# A helical minibinder against a cupin domain

## The starting design and how it sits

The starting design is a 69-residue helical minibinder lying across the strands of a cupin type-2 domain-containing protein from Actinomycetes.

Target: MEVLRAAGVFAVRDGEPNQYREHVRSRDLSVGTYCIPVGGKDGQHPHGEDEVYLVARGRATLRCEEGEYPVGPGTVVFVQAGERHQFVDVSEDLSIVVVFAPPEGARD

Starting design: QSEEEREGYRAFMDTLRAILRGSPAERQRGLEILAQFARENPDFFELFVEDPPAFSRAFARFLRRFEAQ

Predicted complex (target, then binder):
């Protein structure tokens, strides 16, 4: 049994870089929070893990190989390992729950 | 932590596993579950971060209703 603690990071300060914080890690997956301030740029490269994004706050555009999709509170995205994607045009501070499978960094 | 809380946590983690590691059909089902949950209250994902026990209880209650239909 695991007891999750509050992530504690949905406030993004001016000038701060994007913030990723891991909260849960198991053999099969990891869960973290990822925050991008308004005007911020998602500098991610394709990951070796499959990903699910659960958008908690904010508004942005998800740019991927197939096109661009608006994201906002309640948006759920599945990204297959190796797919290029980037959050762009962040118009409200973006706060996302990110799930990696296998756990983030496990294929490094 | 209550039985409903544990049920909701387990169900949520199983839903994530279905999306990330399941068959195409299991993935589609898991995405449908989360999409409907988010549609009923998009602030629930914020609750996951702010109050995980409350999130887990809410997810358990939602899933019971979702599967009863």
């Amino acid at each position: 049994m695991e007891v999750l603690r509050a992530a504690g990071v949905f406030a993004v300060r001016d000038g701060e870089p994007n913030q990723y914080r891991e909260h849960v890690r198991s053999r099969d997956l990891s869960v973290g929070t990822y925050c991008i301030p308004v005007g911020g740029k998602d500098g991610q490269h394709p990951h070796g893990e499959d990903e699910v994004y659960l958008v908690a706050r904010g508004r942005a555009t998800l740019r991927c190989e197939e096109g661009e999709y608006p994201v906002g509170p309640g948006t759920v995205v599945f990204v297959q390992a190796g797919e290029r994607h980037q959050f762009v045009d962040v118009s409200e501070d973006l706060s996302i729950v990110v799930v990696f499978a296998p756990p983030e960094g496990a294929r490094d | 932590q209550s039985e409903e809380e544990r049920e909701g946590y387990r169900a949520f983690m199983d839903t994530l596993r279905a999306i990330l590691r399941g068959s195409p059909a299991e993935r589609q089902r898991g995405l449908e579950i989360l999409a409907q949950f988010a549609r009923e209250n998009p602030d629930f994902f914020e609750l996951f971060v702010e109050d995980p026990p409350a999130f887990s209880r809410a997810f358990a209650r939602f899933l019971r209703r979702f599967e009863a239909q």

Binder helix 1 covers target L29, V52 and V99 and forms salt bridges with D28. Helix 2 rests on target V76 and F78, while helix 3 reaches target T33, A56 and R57. Every structure and outcome here is a prediction, with no binding measurement behind it.

All substitutions are in the binder, and each variant is compared with the working design, the best so far.

## Helix 1 and the target's acidic residues

Binder L20 sits against target D50, E51, V52, F78, V99 and A101. What does L20H do?

Result: It is computed to be strongly favorable and enters the working design. H20 hydrogen-bonds to target D50 and still touches A101. The binder also shifts, bringing its M13 onto target V24 and its F45 off target L54 and G74, so the gain may owe as much to the new pose as to histidine itself.

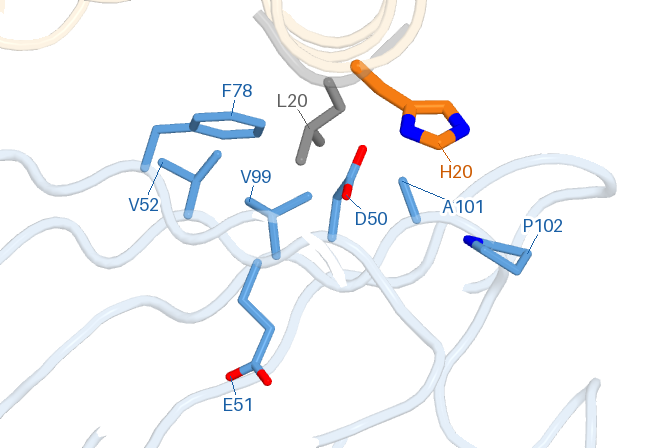
L20H near target D50, V52 and A101, with the old side chain gray, the new one orange and target residues blue. Each close-up shows one of several predicted models, with close polar atoms joined by dashes; the discussion ignores those that don't recur across predictions.

Binder R17 forms a salt bridge with target D28. How does R17E fare?

Result: The charge reversal is computed to be strongly unfavorable. E17 holds no lasting contact, probably because its carboxylate is repelled by the aspartate that arginine paired with.

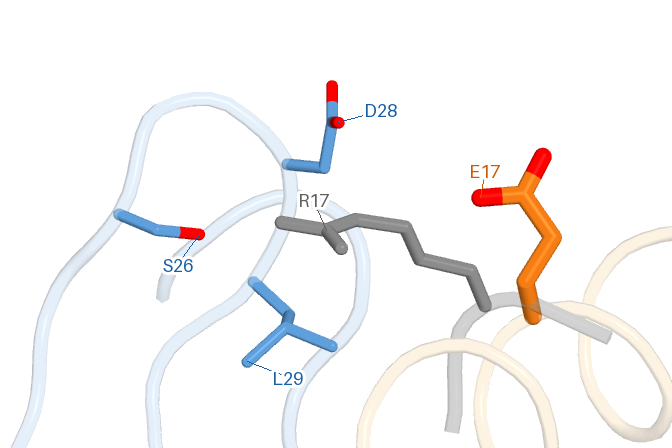
R17E beside target S26, D28 and L29.

Binder M13 lies on target V24 and L29, and binder R21 grazes target D28. What follows from M13I with R21H?

Result: Together they are computed to be highly unfavorable. The binder cannot be placed reliably, so contacts offer no explanation.

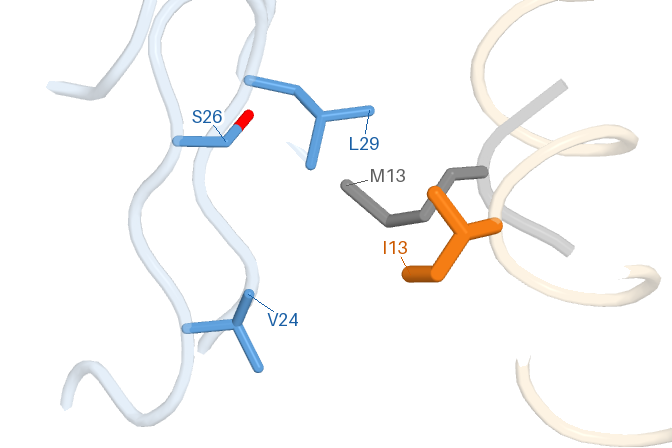
M13I beside target V24, S26 and L29.

## Helices 2 and 3 across the strands

Binder R27 rests on target F78, and binder L34 on target V76. What happens with R27E and L34V?

Result: This pair is computed to be strongly unfavorable, and its binding arrangement is uncertain. Both side chains are shorter and one reverses charge; either substitution could be responsible.

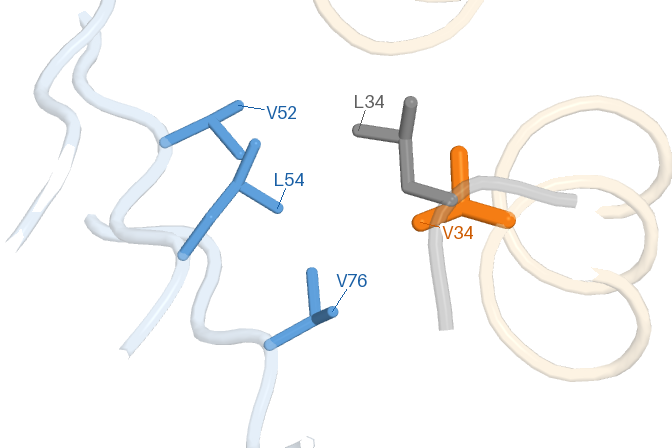
L34V near target V52, L54 and V76.

Binder L34 touches target V76, while binder F48 covers target H23, V31 and T33. What about L34F with F48M?

Result: The variant is computed to be very unfavorable. No dependable pose emerges to show whether adding one ring or removing the other matters more.

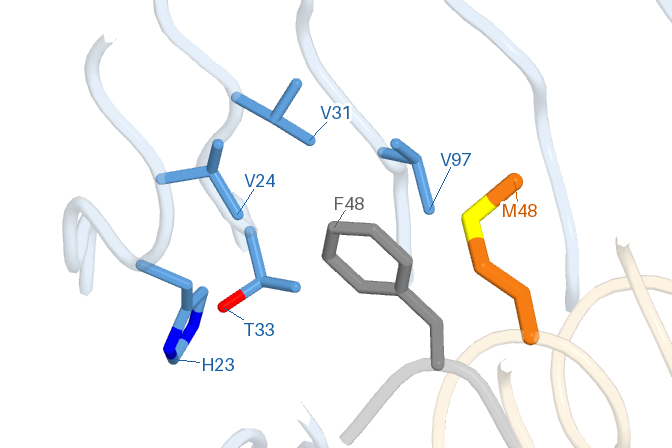
F48M among target H23, V31 and T33.

Binder E50 has no stable partner on the target. What is the effect of E50F?

Result: Phenylalanine is computed to be strongly unfavorable. It finds no partner either, while binder R17 loses its packing against target D28 and binder F45 leaves target V97. The ring may unsettle the interface indirectly.

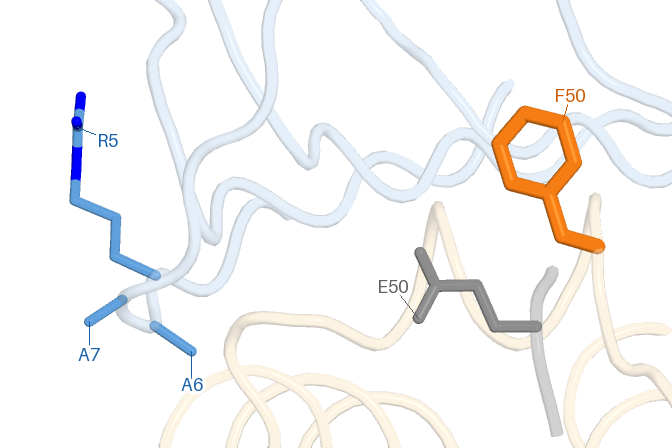
E50F near target R5, A6 and A7.

Binder E46 makes a salt bridge with target R57, whereas binder E50 is unengaged. How do E46N and E50H compare?

Result: They are computed to be unfavorable by a wide margin. H50 reaches target V9, but N46 is left without a partner. The lost charge pair is a plausible cause, though it is not tested alone.

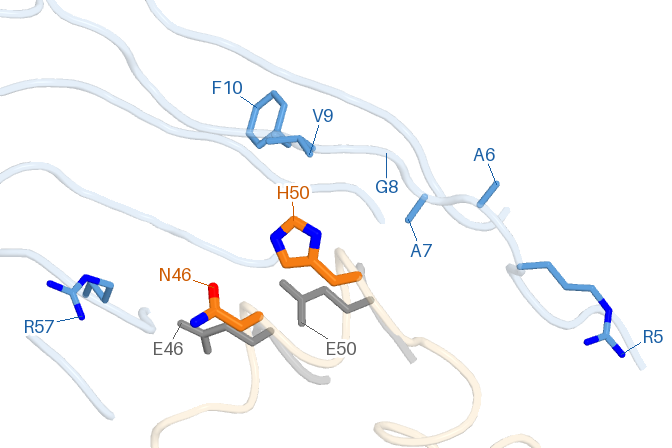
E46N and E50H with target V9, F10 and R57.

Binder L34 leans on target V76. What does L34Y bring?

Result: Tyrosine is computed to be strongly unfavorable, even though it spreads over target V52, L54 and V76. Binder M13 and R17 lose packing against target V24 and D28, respectively, suggesting that the larger ring is accommodated at the expense of helix 1.

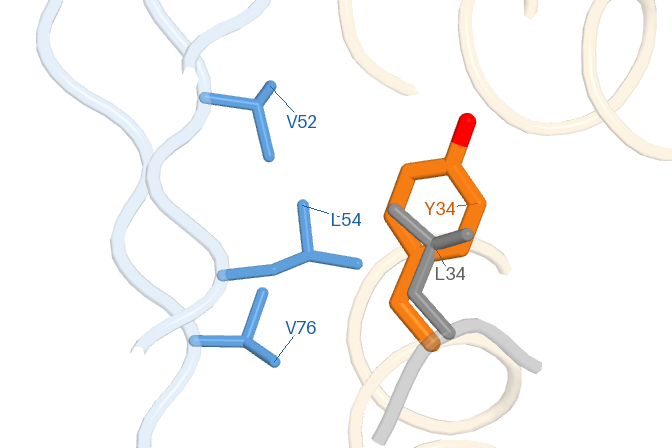
L34Y against target V52, L54 and V76.

Binder R27 contacts target F78, and binder E50 has no steady contact. Where do R27Y and E50D lead?

Result: The combination is computed to be highly unfavorable. Its placement is too uncertain to reveal why.

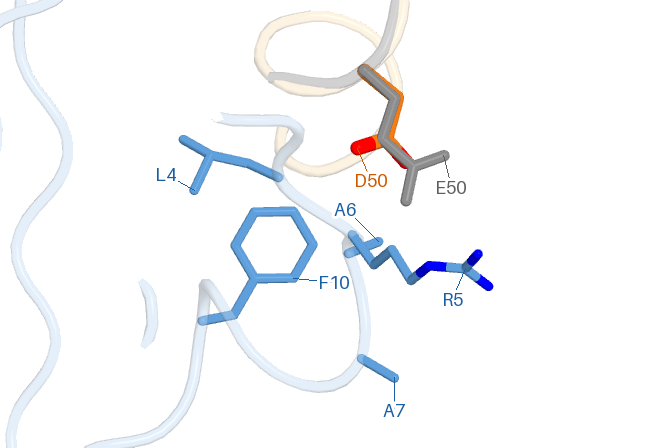
E50D near target R5, A6 and A7, with the variant laid onto the earlier design's pose.

Binder I19 touches target F78, and binder F45 nestles among target F10, T33, A56, S95, I96 and V97. What do I19S and F45M do?

Result: These substitutions are computed to be strongly unfavorable, with no trustworthy pose. Losing a branched nonpolar side chain and an aromatic ring may leave too little surface to bury.

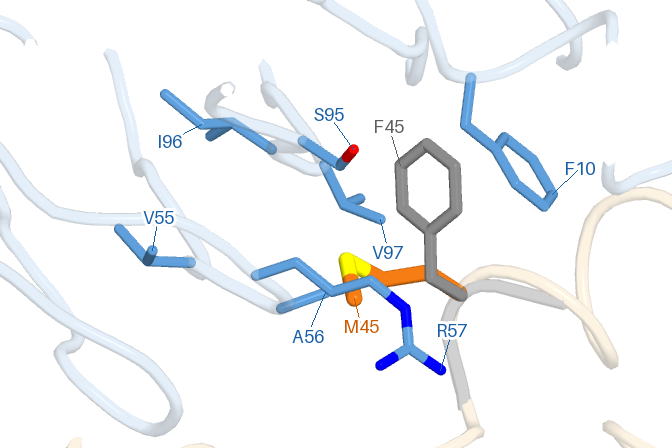
F45M near target F10, A56 and V97, with the variant superimposed on the earlier design's pose.

## Around target F78

Binder L31 lies against target F78, while binder E50 lacks a partner. How does L31M with E50N fare?

Result: The pair is computed to be favorable, and both join the working design. M31 extends along target V76, V77 and F78, and N50 hydrogen-bonds to the backbone of target A6. Binder I19 also gains target V52. Methionine's flexible reach, the amide's hydrogen bond or both could account for the gain.

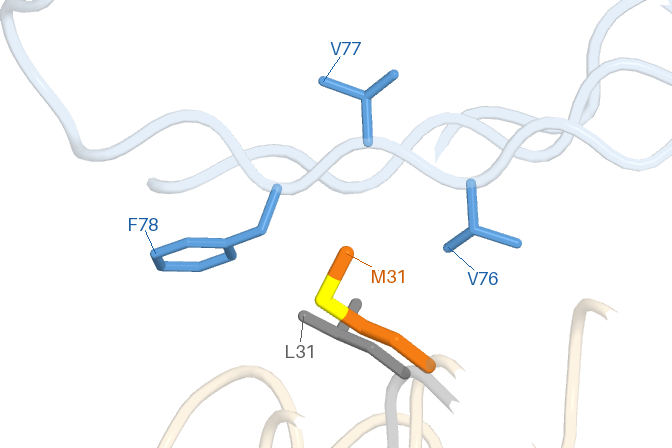
L31M along target V76, V77 and F78.

Binder H20 now rests on target D50 and A101, and binder E46 pairs with target R57. What comes of H20L with E46D?

Result: This variant is computed to be favorable and becomes the working design. L20 contacts target L29, D50, V52, F78 and A101, while the shorter D46 keeps the salt bridge. Histidine was preferred in the starting design, so leucine may suit this largely nonpolar patch better now that its surroundings have changed. Alternatively, D46 may supply the benefit.

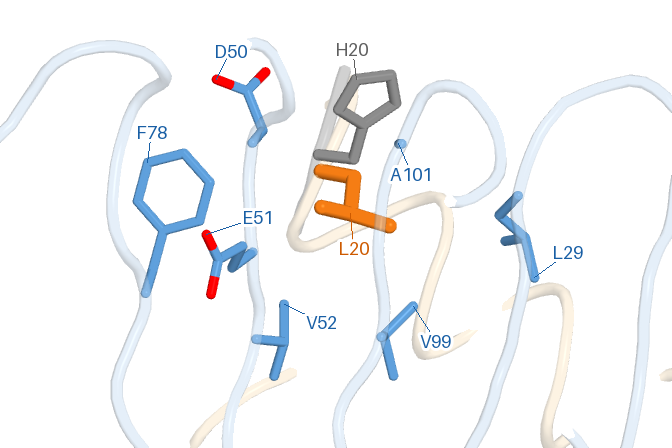
H20L among target L29, D50, V52, F78 and A101.

Binder Y9 touches target V24, and binder M31 spans target V76 to F78. What about Y9L with M31L?

Result: The two leucines are computed to be strongly unfavorable. L9 loses hold of the target, and L31 retains only target V76. Reduced reach at either position could explain it.

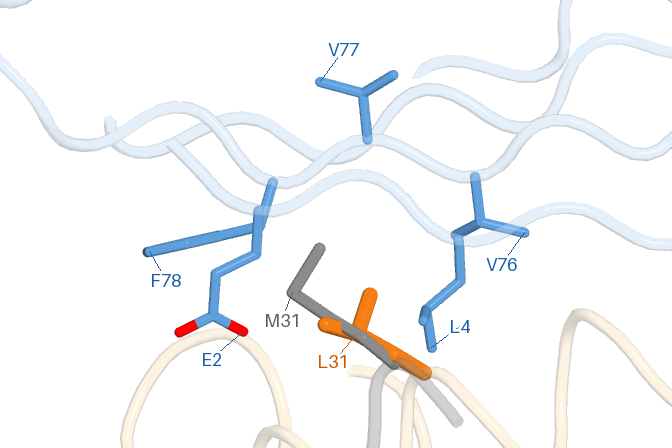
M31L beside target V76, V77 and F78.

## The strand surface and its rim

Binder A35 grazes target G74 and V76, while binder F45 sits among target T33, C35, A56, S95, I96 and V97. What happens with A35G and F45R?

Result: The change is computed to be very unfavorable. G35 keeps the same faint contacts. R45 stays on target T33 and A56 and hydrogen-bonds to S95, but gives up C35, I96 and V97. A charge probably suits this mostly nonpolar site poorly, and glycine may also loosen helix 2.

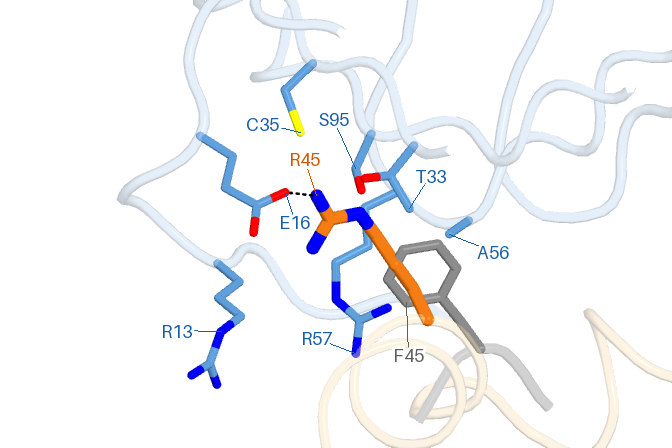
F45R near target T33, C35, A56 and S95.

Binder L34 still contacts target V76. What does L34Y do in the present working design?

Result: Again it is computed to be strongly unfavorable. Y34 only brushes target L54 and V76, and helix 1 loses packing on target V24 and D28. The recurring loss supports the idea that bulk here displaces helix 1.

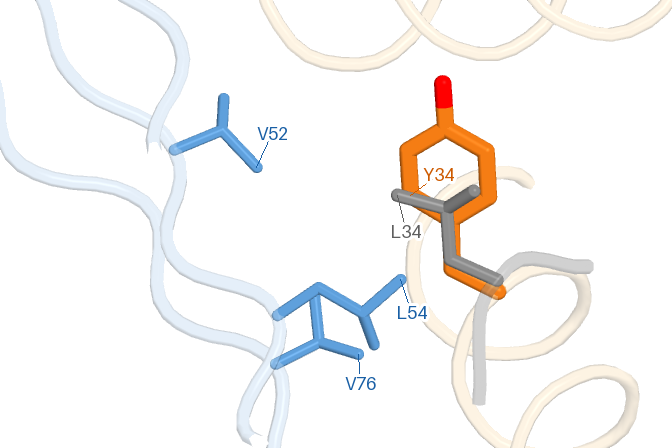
L34Y near target V52, L54 and V76.

Binder S56, in helix 4, makes no persistent target contact. What is the effect of S56N?

Result: It is computed to be about neutral and is not kept. N56 is equally unengaged, which probably explains the indifference.

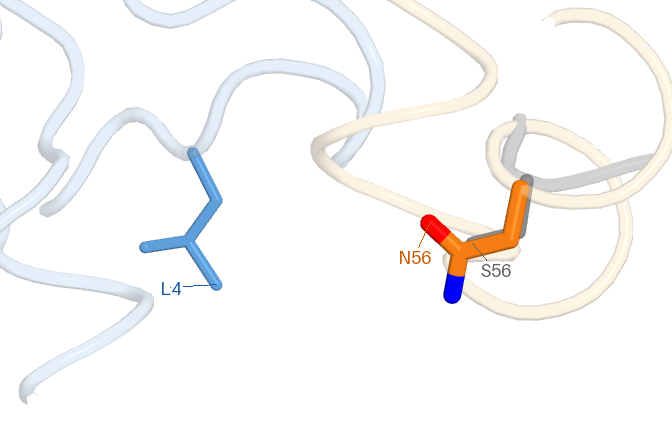
S56N with target L4.

Binder Y9 rests on target V24, and binder P52 has no steady partner. How do Y9F and P52L fare?

Result: The pair is computed to make little difference, so the working design stands. F9 stays on target V24, which L52 just skims. The tyrosine hydroxyl appears dispensable.

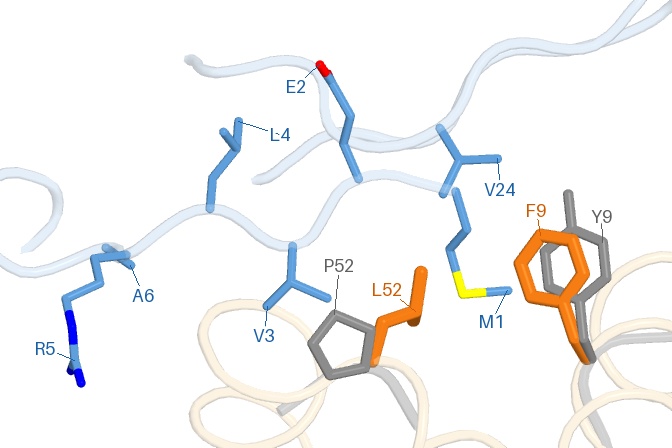
Y9F and P52L near target L4 and V24.

Binder F45 fills the site around target A56 and V97, and binder V49 touches target H23. What follows from F45E with V49A?

Result: This combination is computed to be unfavorable. E45 keeps target T33 and A56 and hydrogen-bonds to S95, but loses C35, I96 and V97. A49 scarcely reaches target H23 and T33. Binder F44 picks up target V97 and binder F48 target V24, perhaps offsetting some of the lost nonpolar packing.

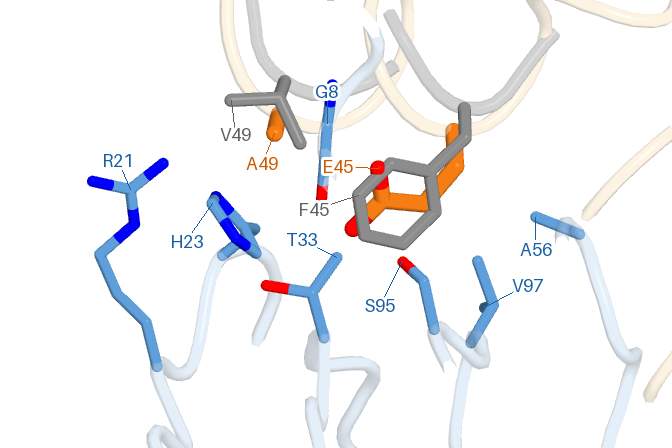
F45E and V49A with target H23, T33, A56 and S95.

Binder Y9 lays its ring on target V24. What does Y9W do?

Result: Tryptophan is computed to be roughly neutral and is not adopted. W9 keeps target V24, although binder M13 loses it. Position 9 seems to accept aromatic rings of different sizes.

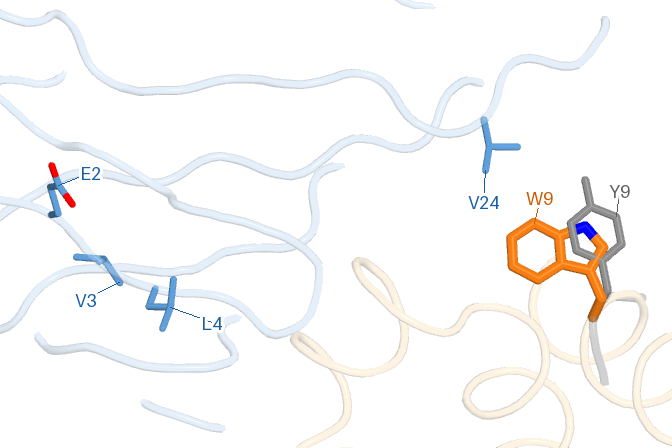
Y9W near target L4 and V24.

## What this target wants from a binder

The best design carries L31M, E46D and E50N, with position 20 back at leucine. It is computed to be far more favorable than the start, and its interface is predicted with confidence.

Final design: QSEEEREGYRAFMDTLRAILRGSPAERQRGMEILAQFARENPDFFDLFVNDPPAFSRAFARFLRRFEAQ

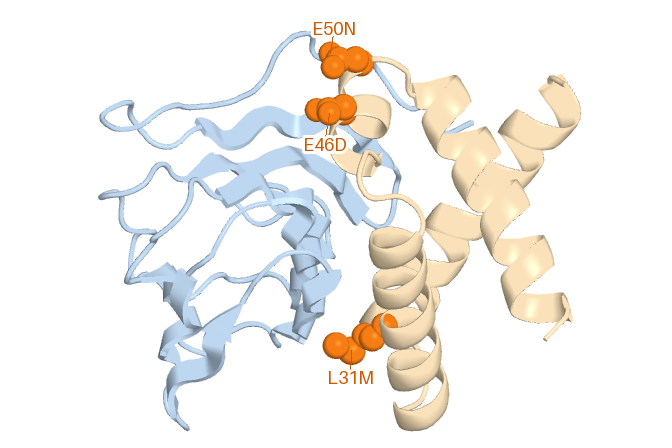
The final complex, with the target pale blue, the binder pale orange and side chains that differ from the start as orange spheres.

The predictions favor a broad nonpolar face over the target's strands. Binder M13, L16, I19 and L20 cover the region of target V24, L29, V52 and V99, while binder M31 and L34 lie along the strand bearing target V76. The preference for leucine or histidine at binder position 20 may depend on context. Aromatic rings are favored at binder position 45, against target A56 and V97, at position 48, against target H23 and V31, and at position 9, against target V24, although much of that evidence comes from paired substitutions.

Around this face, the predictions favor complementary charges: binder R17 opposite target D28, and an acidic residue at binder position 46 opposite target R57. They also support keeping binder R27 on target F78, and asparagine at binder position 50 alongside M31.

The binder changes they discourage are an acid at 17, tyrosine at 34, phenylalanine at 50 and, less certainly, a charge at 45. An added contact or hydrogen bond often fails to improve predicted binding when packing is lost in exchange.